Editing a nanobody against acyl carrier protein

The target was acyl carrier protein from Pseudomonadota: MKAEQSEVVKIIHDANTQIDFDKLSPEIYLRDIGADSLDMMTILLGLQDKYGIEIPDEAVEKLNSVAAICDFINNT

The starting nanobody, numbered sequentially along the chain: QVQLQESGGGLVQAGGSLRLSCAASGNTSSYLTRGWYRQAPGKEREFVAGILSPIETYYADSVKGRFTISRDNAKNTVYLQMNSLKPEDTAVYYCAVSTEVSIYRPEDVDYWGQGTQVTVSS

This is the structural model for those sequences.
Amino acid sequence: MKAEQSEVVKIIHDANTQIDFDKLSPEIYLRDIGADSLDMMTILLGLQDKYGIEIPDEAVEKLNSVAAICDFINNT
Amino acid sequence: QVQLQESGGGLVQAGGSLRLSCAASGNTSSYLTRGWYRQAPGKEREFVAGILSPIETYYADSVKGRFTISRDNAKNTVYLQMNSLKPEDTAVYYCAVSTEVSIYRPEDVDYWGQGTQVTVSS
């Protein structure tokens, strides 16, 4: 399974329009640029739907940036 | 509403360089992609370069290696550095912004600038 960073950015964009996308980089923590807990939950649901995966609870806290999300999906 | 203002166009000899600027005003925080299109006389508007900042930059094949897109977030401005210019680069250059992750198709562009003329003489 291959997740592209641009695909993940689109999922993040569709989940939370309050994020400042001018500050987004692959390594930045999404919570540092405007994501709250509801936004993160919405992003997680979008990832599961897009990639057809289930994200275990202990992995959720690791899905904190575009790069981390891509790494998780690509190693599952 | 977003407004885009291009600058930096002009007349240049073949092999020369120009740097275009696109200053944005208004609330741009929800836009993902910025870039450049161009339109030569009698031709359709065609994609030149895009930046999904800072994830990636991408270019039309005809300009790859000669043009570089970049941005300055403090000035809310996107640049197109055009080197090794050829007469076939002559066109009106338009700035573009989009809520999509790419602007390969003009229908994905949400706002256009007014355009700046680039003329490359042989």

Nothing was assayed, so every structure and every effect on binding below is a model's prediction.

The first edit, Leu32→Phe, replaced a CDR1 side chain that packed against the target's Val9, His13 and Phe21. The mutant was predicted to bind less avidly than the parent sequence, meaning the best design so far. It had no reliable pose, but a rigid ring may fit that hydrophobic patch less well than leucine.

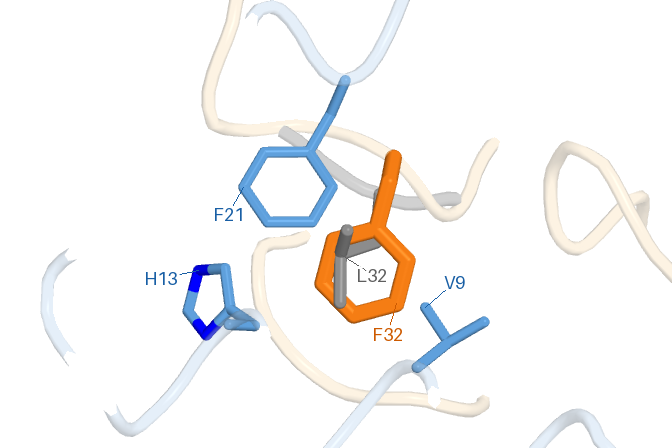
Leu32→Phe beside Val9, His13 and Phe21, with the old side chain gray, the new one orange and target residues blue. Each close-up shows one of several predicted models, with close polar atoms joined by dashes; the text goes by what most predictions agree on, which may be fewer bonds.

Leu52→Ile changed a CDR2 residue that rested on the target's Ser6. Predicted affinity was compromised, and the complex could not be modelled with confidence. The two side chains are isomers, so shape, perhaps branching closer to the backbone, was the likely problem.

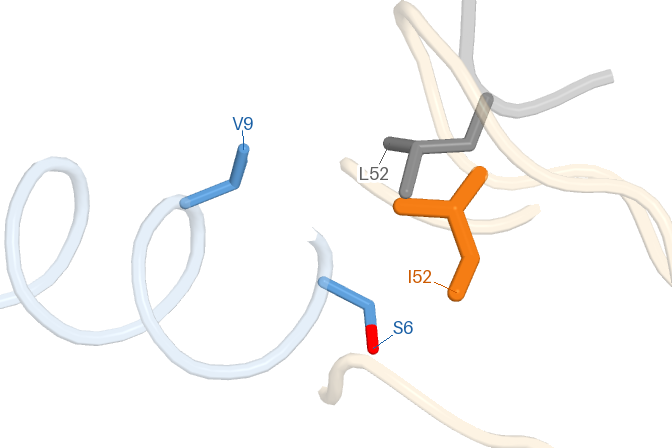
Leu52→Ile near the target's Ser6 and Val9.

Leu32→His returned to the leucine lying on the target's Val9, His13 and Phe21. Against the parent sequence, this mutant came out as the weaker binder in the model. Its placement was uncertain. With both rings faring poorly, the spot seemed to prefer a flexible aliphatic side chain.

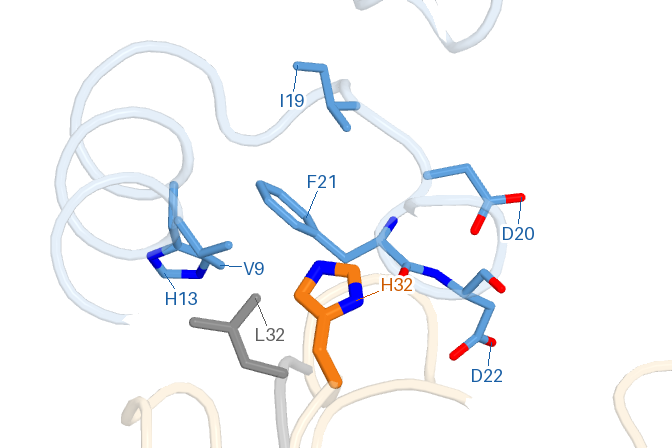
Leu32→His, overlaid on the parent pose, near target residues including Val9, His13 and Phe21.

Ser29→Tyr altered a CDR1 residue that touched the target's Asp20 and made a backbone-to-backbone hydrogen bond with its Phe21. This binder was expected to hold the target less avidly than the parent sequence. No dependable pose emerged; a bulky ring may be hard to accommodate where two backbones come so close.

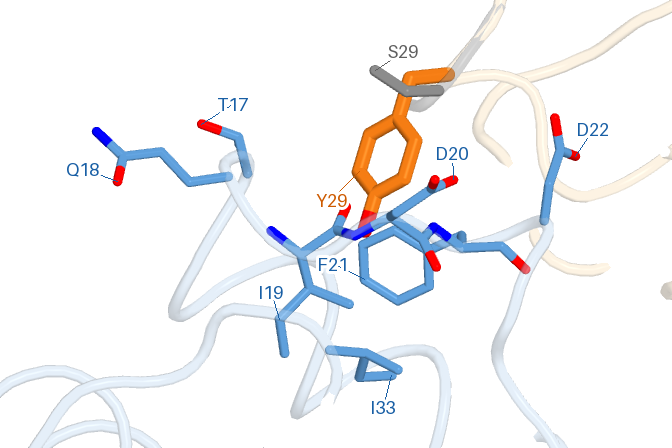
Ser29→Tyr, overlaid on the parent pose, near target residues including Asp20, Phe21 and Asp22.

Ser102→Glu fell in CDR3, at a residue with no lasting target contact. With it, the modelled binder gripped the target far better, and the mutant became the parent sequence. The glutamate made no lasting contact either, although the binder's Thr99 now packed against the target's His13. A shift in the loop's conformation is possible, but the contacts do not really explain so large a gain.

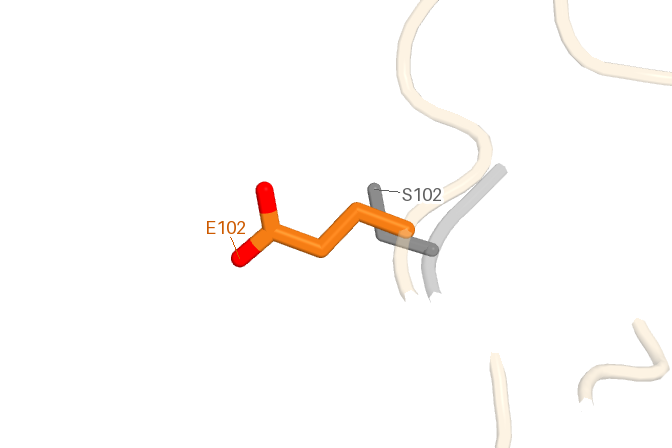
Ser102→Glu, with no target residue close enough to draw.

The next mutant combined Ser29→Phe, Leu32→Gly and Val101→Leu. On the target, Ser29 had met Asp20 and Phe21, Leu32 had covered Val9, His13 and Phe21, and Val101 in CDR3 had leaned on Lys10. Computed affinity was far lower than that of the parent sequence, with no trustworthy pose. Glycine would strip away the leucine's packing, but the blame could not be divided among the edits.

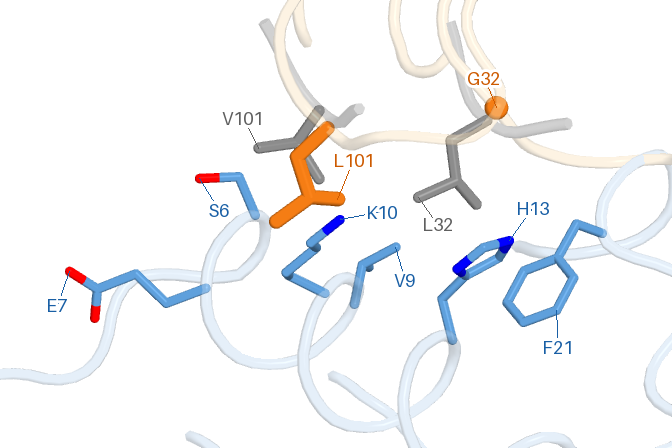
Val101→Leu and Leu32→Gly, overlaid on the parent pose, near target residues including Val9, Lys10, His13 and Phe21.

Ser30→Gly removed the side chain of a CDR1 residue with a backbone hydrogen bond to the target's His13. The mutant was predicted to bind far less avidly than the parent sequence, and its position on the target was unresolved. Glycine keeps the backbone groups but adds flexibility, which may have loosened a loop that supplied several contacts.

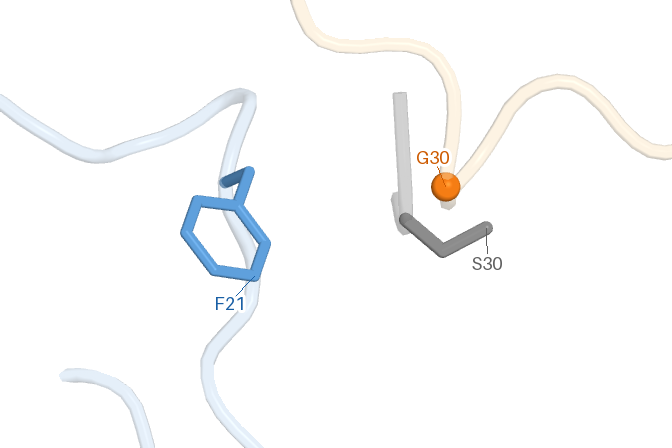
Ser30→Gly near the target's Phe21.

Ser29→Asn, Pro54→Trp and Thr99→Ser came together. On the target, Ser29 had engaged Asp20 and Phe21, Pro54 in CDR2 had touched Ser25, and Thr99 had packed against His13. Predicted affinity was greatly improved, and all three edits passed into the parent sequence.

Asn29 kept the serine's contacts, while Ser99 only grazed His13. Trp54 lay along the target's Lys23, Leu24 and Ser25, hydrogen bonded to the backbone of Asp22, and paired its own backbone with that of Leu24. The binder's Ser53 gained a hydrogen bond to the Phe21 backbone and packed on Leu24, and its Ile55 reached Ser25. Replacing proline frees a backbone NH, which plausibly helped CDR2 pair with this target loop, though no edit was tested alone.

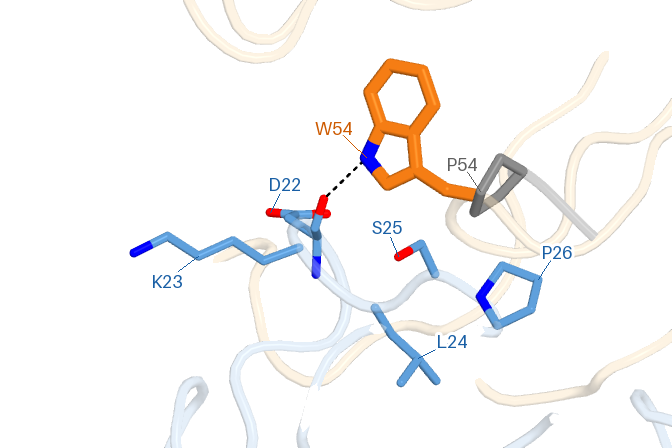
Pro54→Trp beside the target loop from Asp22 to Pro26.

Another mutant carried Tyr31→Trp, Trp54→Tyr and Val101→Asp. Tyr31 in CDR1 had only brushed the target's Phe21, Trp54 had bound along Asp22 to Ser25, and Val101 had rested on Lys10. This mutant was a far weaker binder than the parent sequence in the model.

Trp31 still scarcely met Phe21. Tyr54 kept the backbone pairing with Leu24 and packed on Asp22, Lys23 and Ser25, but lacked the hydrogen bond to Asp22. Asp101 touched Ser6 and Lys10 without forming a salt bridge. Elsewhere in the binder, Asn73 gained packing on Asp22, while Asn29 lost its backbone bond to Phe21. The missing hydrogen bonds may have mattered, but no single edit could be blamed.

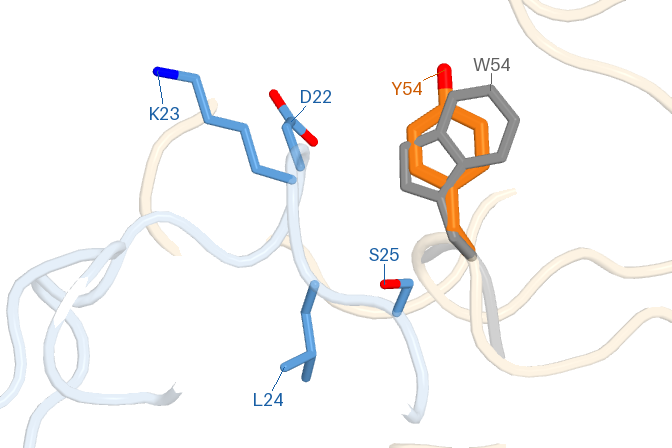
Trp54→Tyr beside the target's Asp22, Lys23, Leu24 and Ser25.

Asn29→Lys, Leu52→Glu and Ser53→Gly replaced residues that contacted, respectively, the target's Asp20 and Phe21, its Ser6, and its Phe21 and Leu24. The mutant was expected to bind far less avidly than the parent sequence, and no convincing complex was found. Any attraction between lysine and the nearby aspartates was apparently not enough in a mutant that also added charge and flexibility to CDR2.

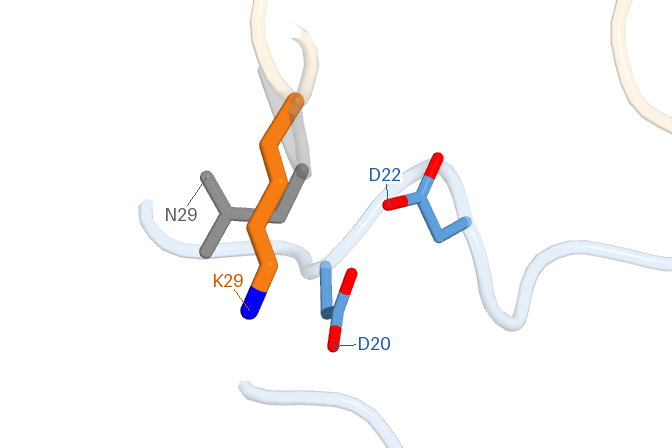
Asn29→Lys near the target's Asp20 and Asp22.

Ser30→Thr, Leu32→Tyr and Glu100→Asn followed. Ser30 had hydrogen bonded to the target's His13, Leu32 had packed on Val9, His13 and Phe21, and Glu100 in CDR3 had formed a salt bridge with Lys10. With these edits, the predicted grip was far worse and the pose doubtful. Another ring at position 32 fitted the earlier pattern, but the lost charge or the threonine could also have contributed.

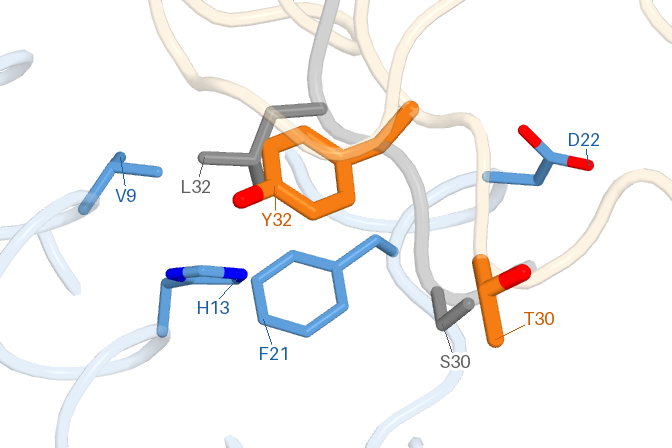
Leu32→Tyr and Ser30→Thr near the target's Val9, His13, Phe21 and Asp22.

Ile55→Leu changed a CDR2 side chain nestled among the target's Val9, Ser25, Pro26 and Val66. Compared with the parent sequence, computed affinity was far lower, and the mutant could not be placed reliably. Since size and hydrophobicity hardly changed, this niche probably depended on isoleucine's particular shape.

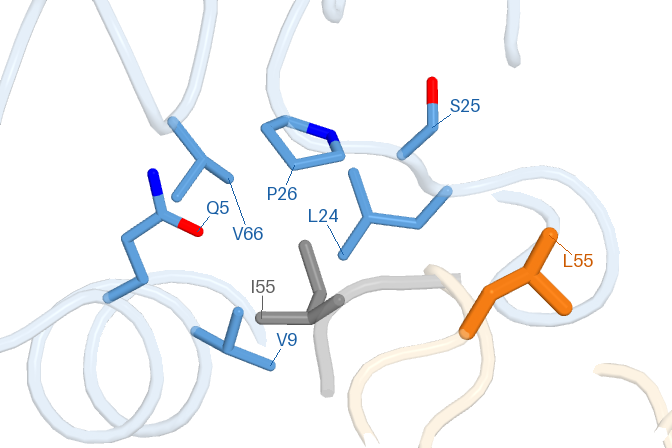
Ile55→Leu, overlaid on the parent pose, near target residues including Val9, Ser25, Pro26 and Val66.

Val101→Gln altered the valine lying against the target's Lys10. The mutant was predicted to bind far less avidly than the parent sequence. There was no firm pose to inspect, but a longer, polar side chain may sit against the lysine less well than compact valine.

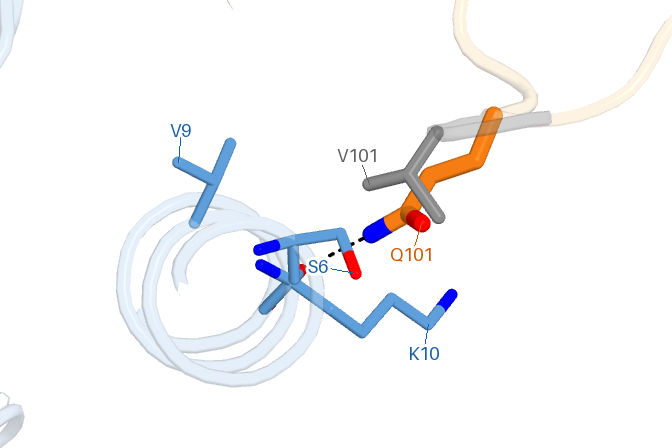
Val101→Gln near the target's Ser6, Val9 and Lys10.

Asn29→Ala, Leu52→Phe and Glu100→Ile were made together. On the target, Asn29 had contacted Asp20 and Phe21, Leu52 had touched Ser6, and Glu100 had paired with Lys10. Predicted affinity was severely compromised, and the binding mode was uncertain. Lost polar groups or crowding at position 52 could each account for that.

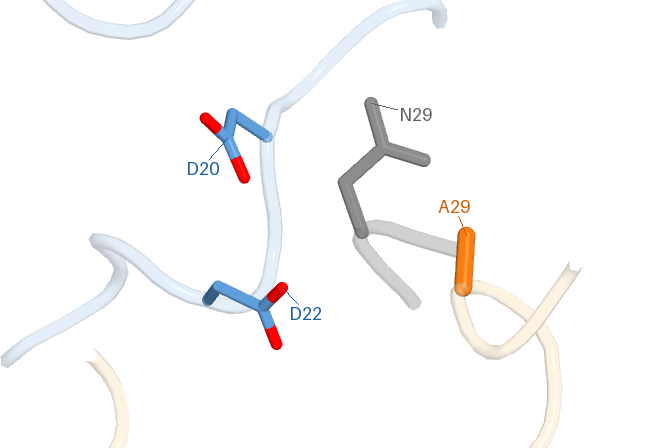
Asn29→Ala near the target's Asp20 and Asp22.

Val101→Leu was then tried alone, again replacing the valine on the target's Lys10. In the model, this mutant bound far more weakly than the parent sequence. Leucine still packed against Lys10, but the binder's Ile55 lost contact with the target's Val66. The extra bulk may have nudged the binder out of place, suggesting that hydrophobicity alone was insufficient here.

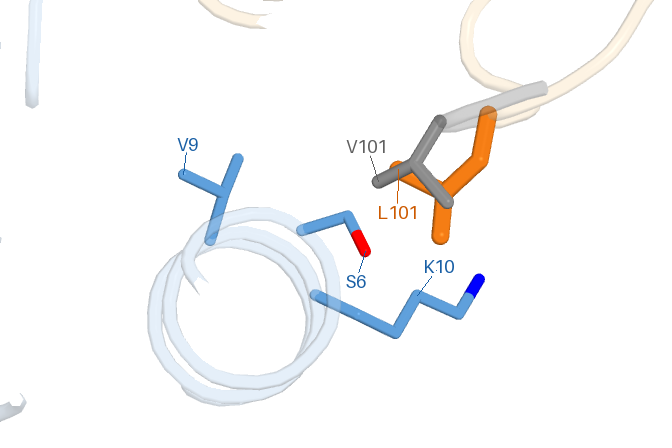
Val101→Leu near the target's Ser6, Val9 and Lys10.

Trp54→Asn replaced the ring that lay along the target's Lys23 to Ser25, at a residue hydrogen bonded to the backbones of Asp22 and Leu24. This binder was expected to hold the target more avidly, and it became the parent sequence. Asn54 gave up the Lys23 contact but kept both hydrogen bonds and added another to the Leu24 backbone. The binder's Leu52 also reached the target's Val9, and its Ile55 reached Gln5. Hydrogen bonding to the exposed backbone therefore seemed to matter more than aromatic bulk.

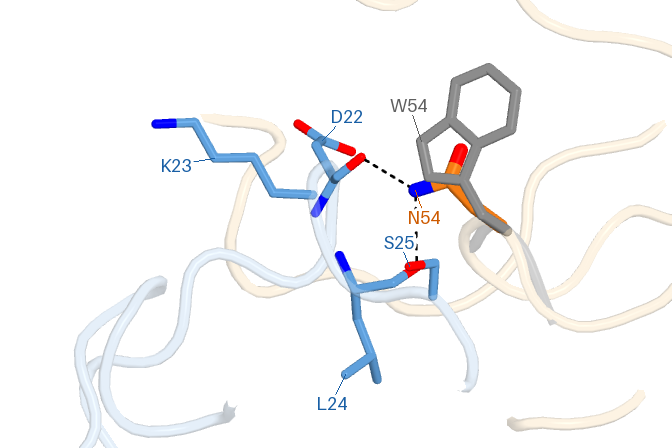
Trp54→Asn beside the target's Asp22, Lys23, Leu24 and Ser25.

Asn54→Val, Glu56→Trp and Val101→Trp formed another mutant. Asn54 had bonded to the target's Asp22 and Leu24, Glu56 in CDR2 had just skimmed Ser6, and Val101 had packed on Lys10. The predicted grip was far worse than that of the parent sequence, with no credible pose. Valine has no hydrogen-bonding side chain and tryptophan is much larger than Val101, but these effects were not separated from the edit at position 56.

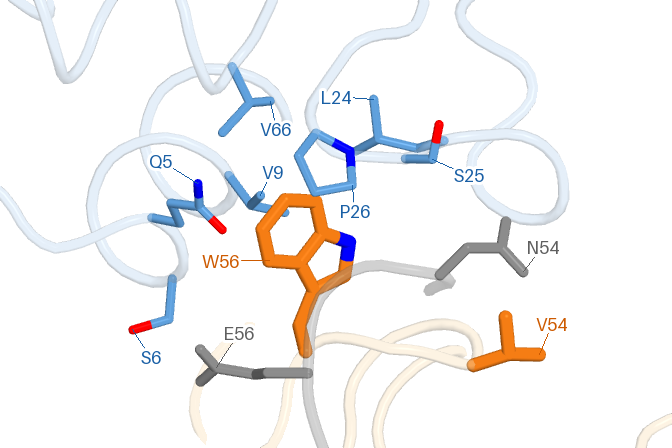
Glu56→Trp and Asn54→Val near target residues including Ser6, Leu24, Ser25 and Pro26.

The best design overall was thus the Trp54→Asn mutant, which differed from the start by Ser29→Asn, Pro54→Asn, Thr99→Ser and Ser102→Glu. It was predicted to bind far better than the starting nanobody, with a confidently modelled interface.

Its sequence was: QVQLQESGGGLVQAGGSLRLSCAASGNTNSYLTRGWYRQAPGKEREFVAGILSNIETYYADSVKGRFTISRDNAKNTVYLQMNSLKPEDTAVYYCAVSSEVEIYRPEDVDYWGQGTQVTVSS

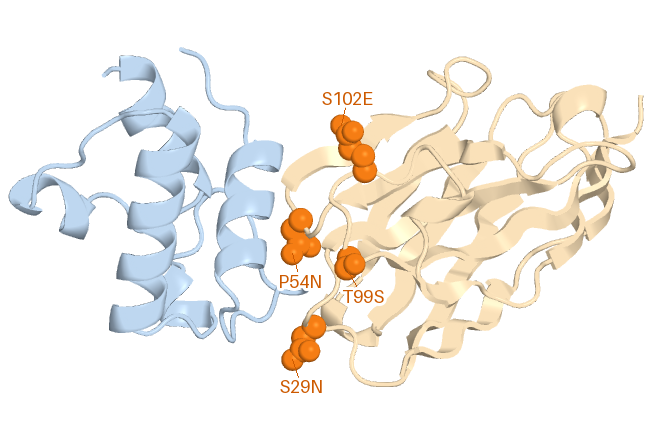
The final complex, with the target pale blue, the binder pale orange and the side chains that differ from the start as orange spheres.

On the target loop from Asp20 to Pro26, the predictions favored hydrogen bonding by modestly sized polar residues. The binder's Asn29 and Ser53 bonded to the Phe21 backbone, and Asn54 to the backbones of Asp22 and Leu24. The target's Asp22 also formed salt bridges with the binder's Arg34 and Arg71 and hydrogen bonds with its Thr28 and Asn73, although those positions were never varied.

Against the target helix from Gln5 to His13, the predictions favored aliphatic side chains of exact shape: Leu32 on Val9, His13 and nearby Phe21, Leu52 on Ser6 and Val9, Ile55 between Val9 and the loop, and Val101 on Lys10. They also favored keeping the binder's Ser30, bonded to His13, and Glu102, despite its lack of steady contact. They disfavored rings at binder position 32, tyrosine at 29, glycine at 30, longer side chains at 101, and even swaps between leucine and isoleucine at 52 and 55.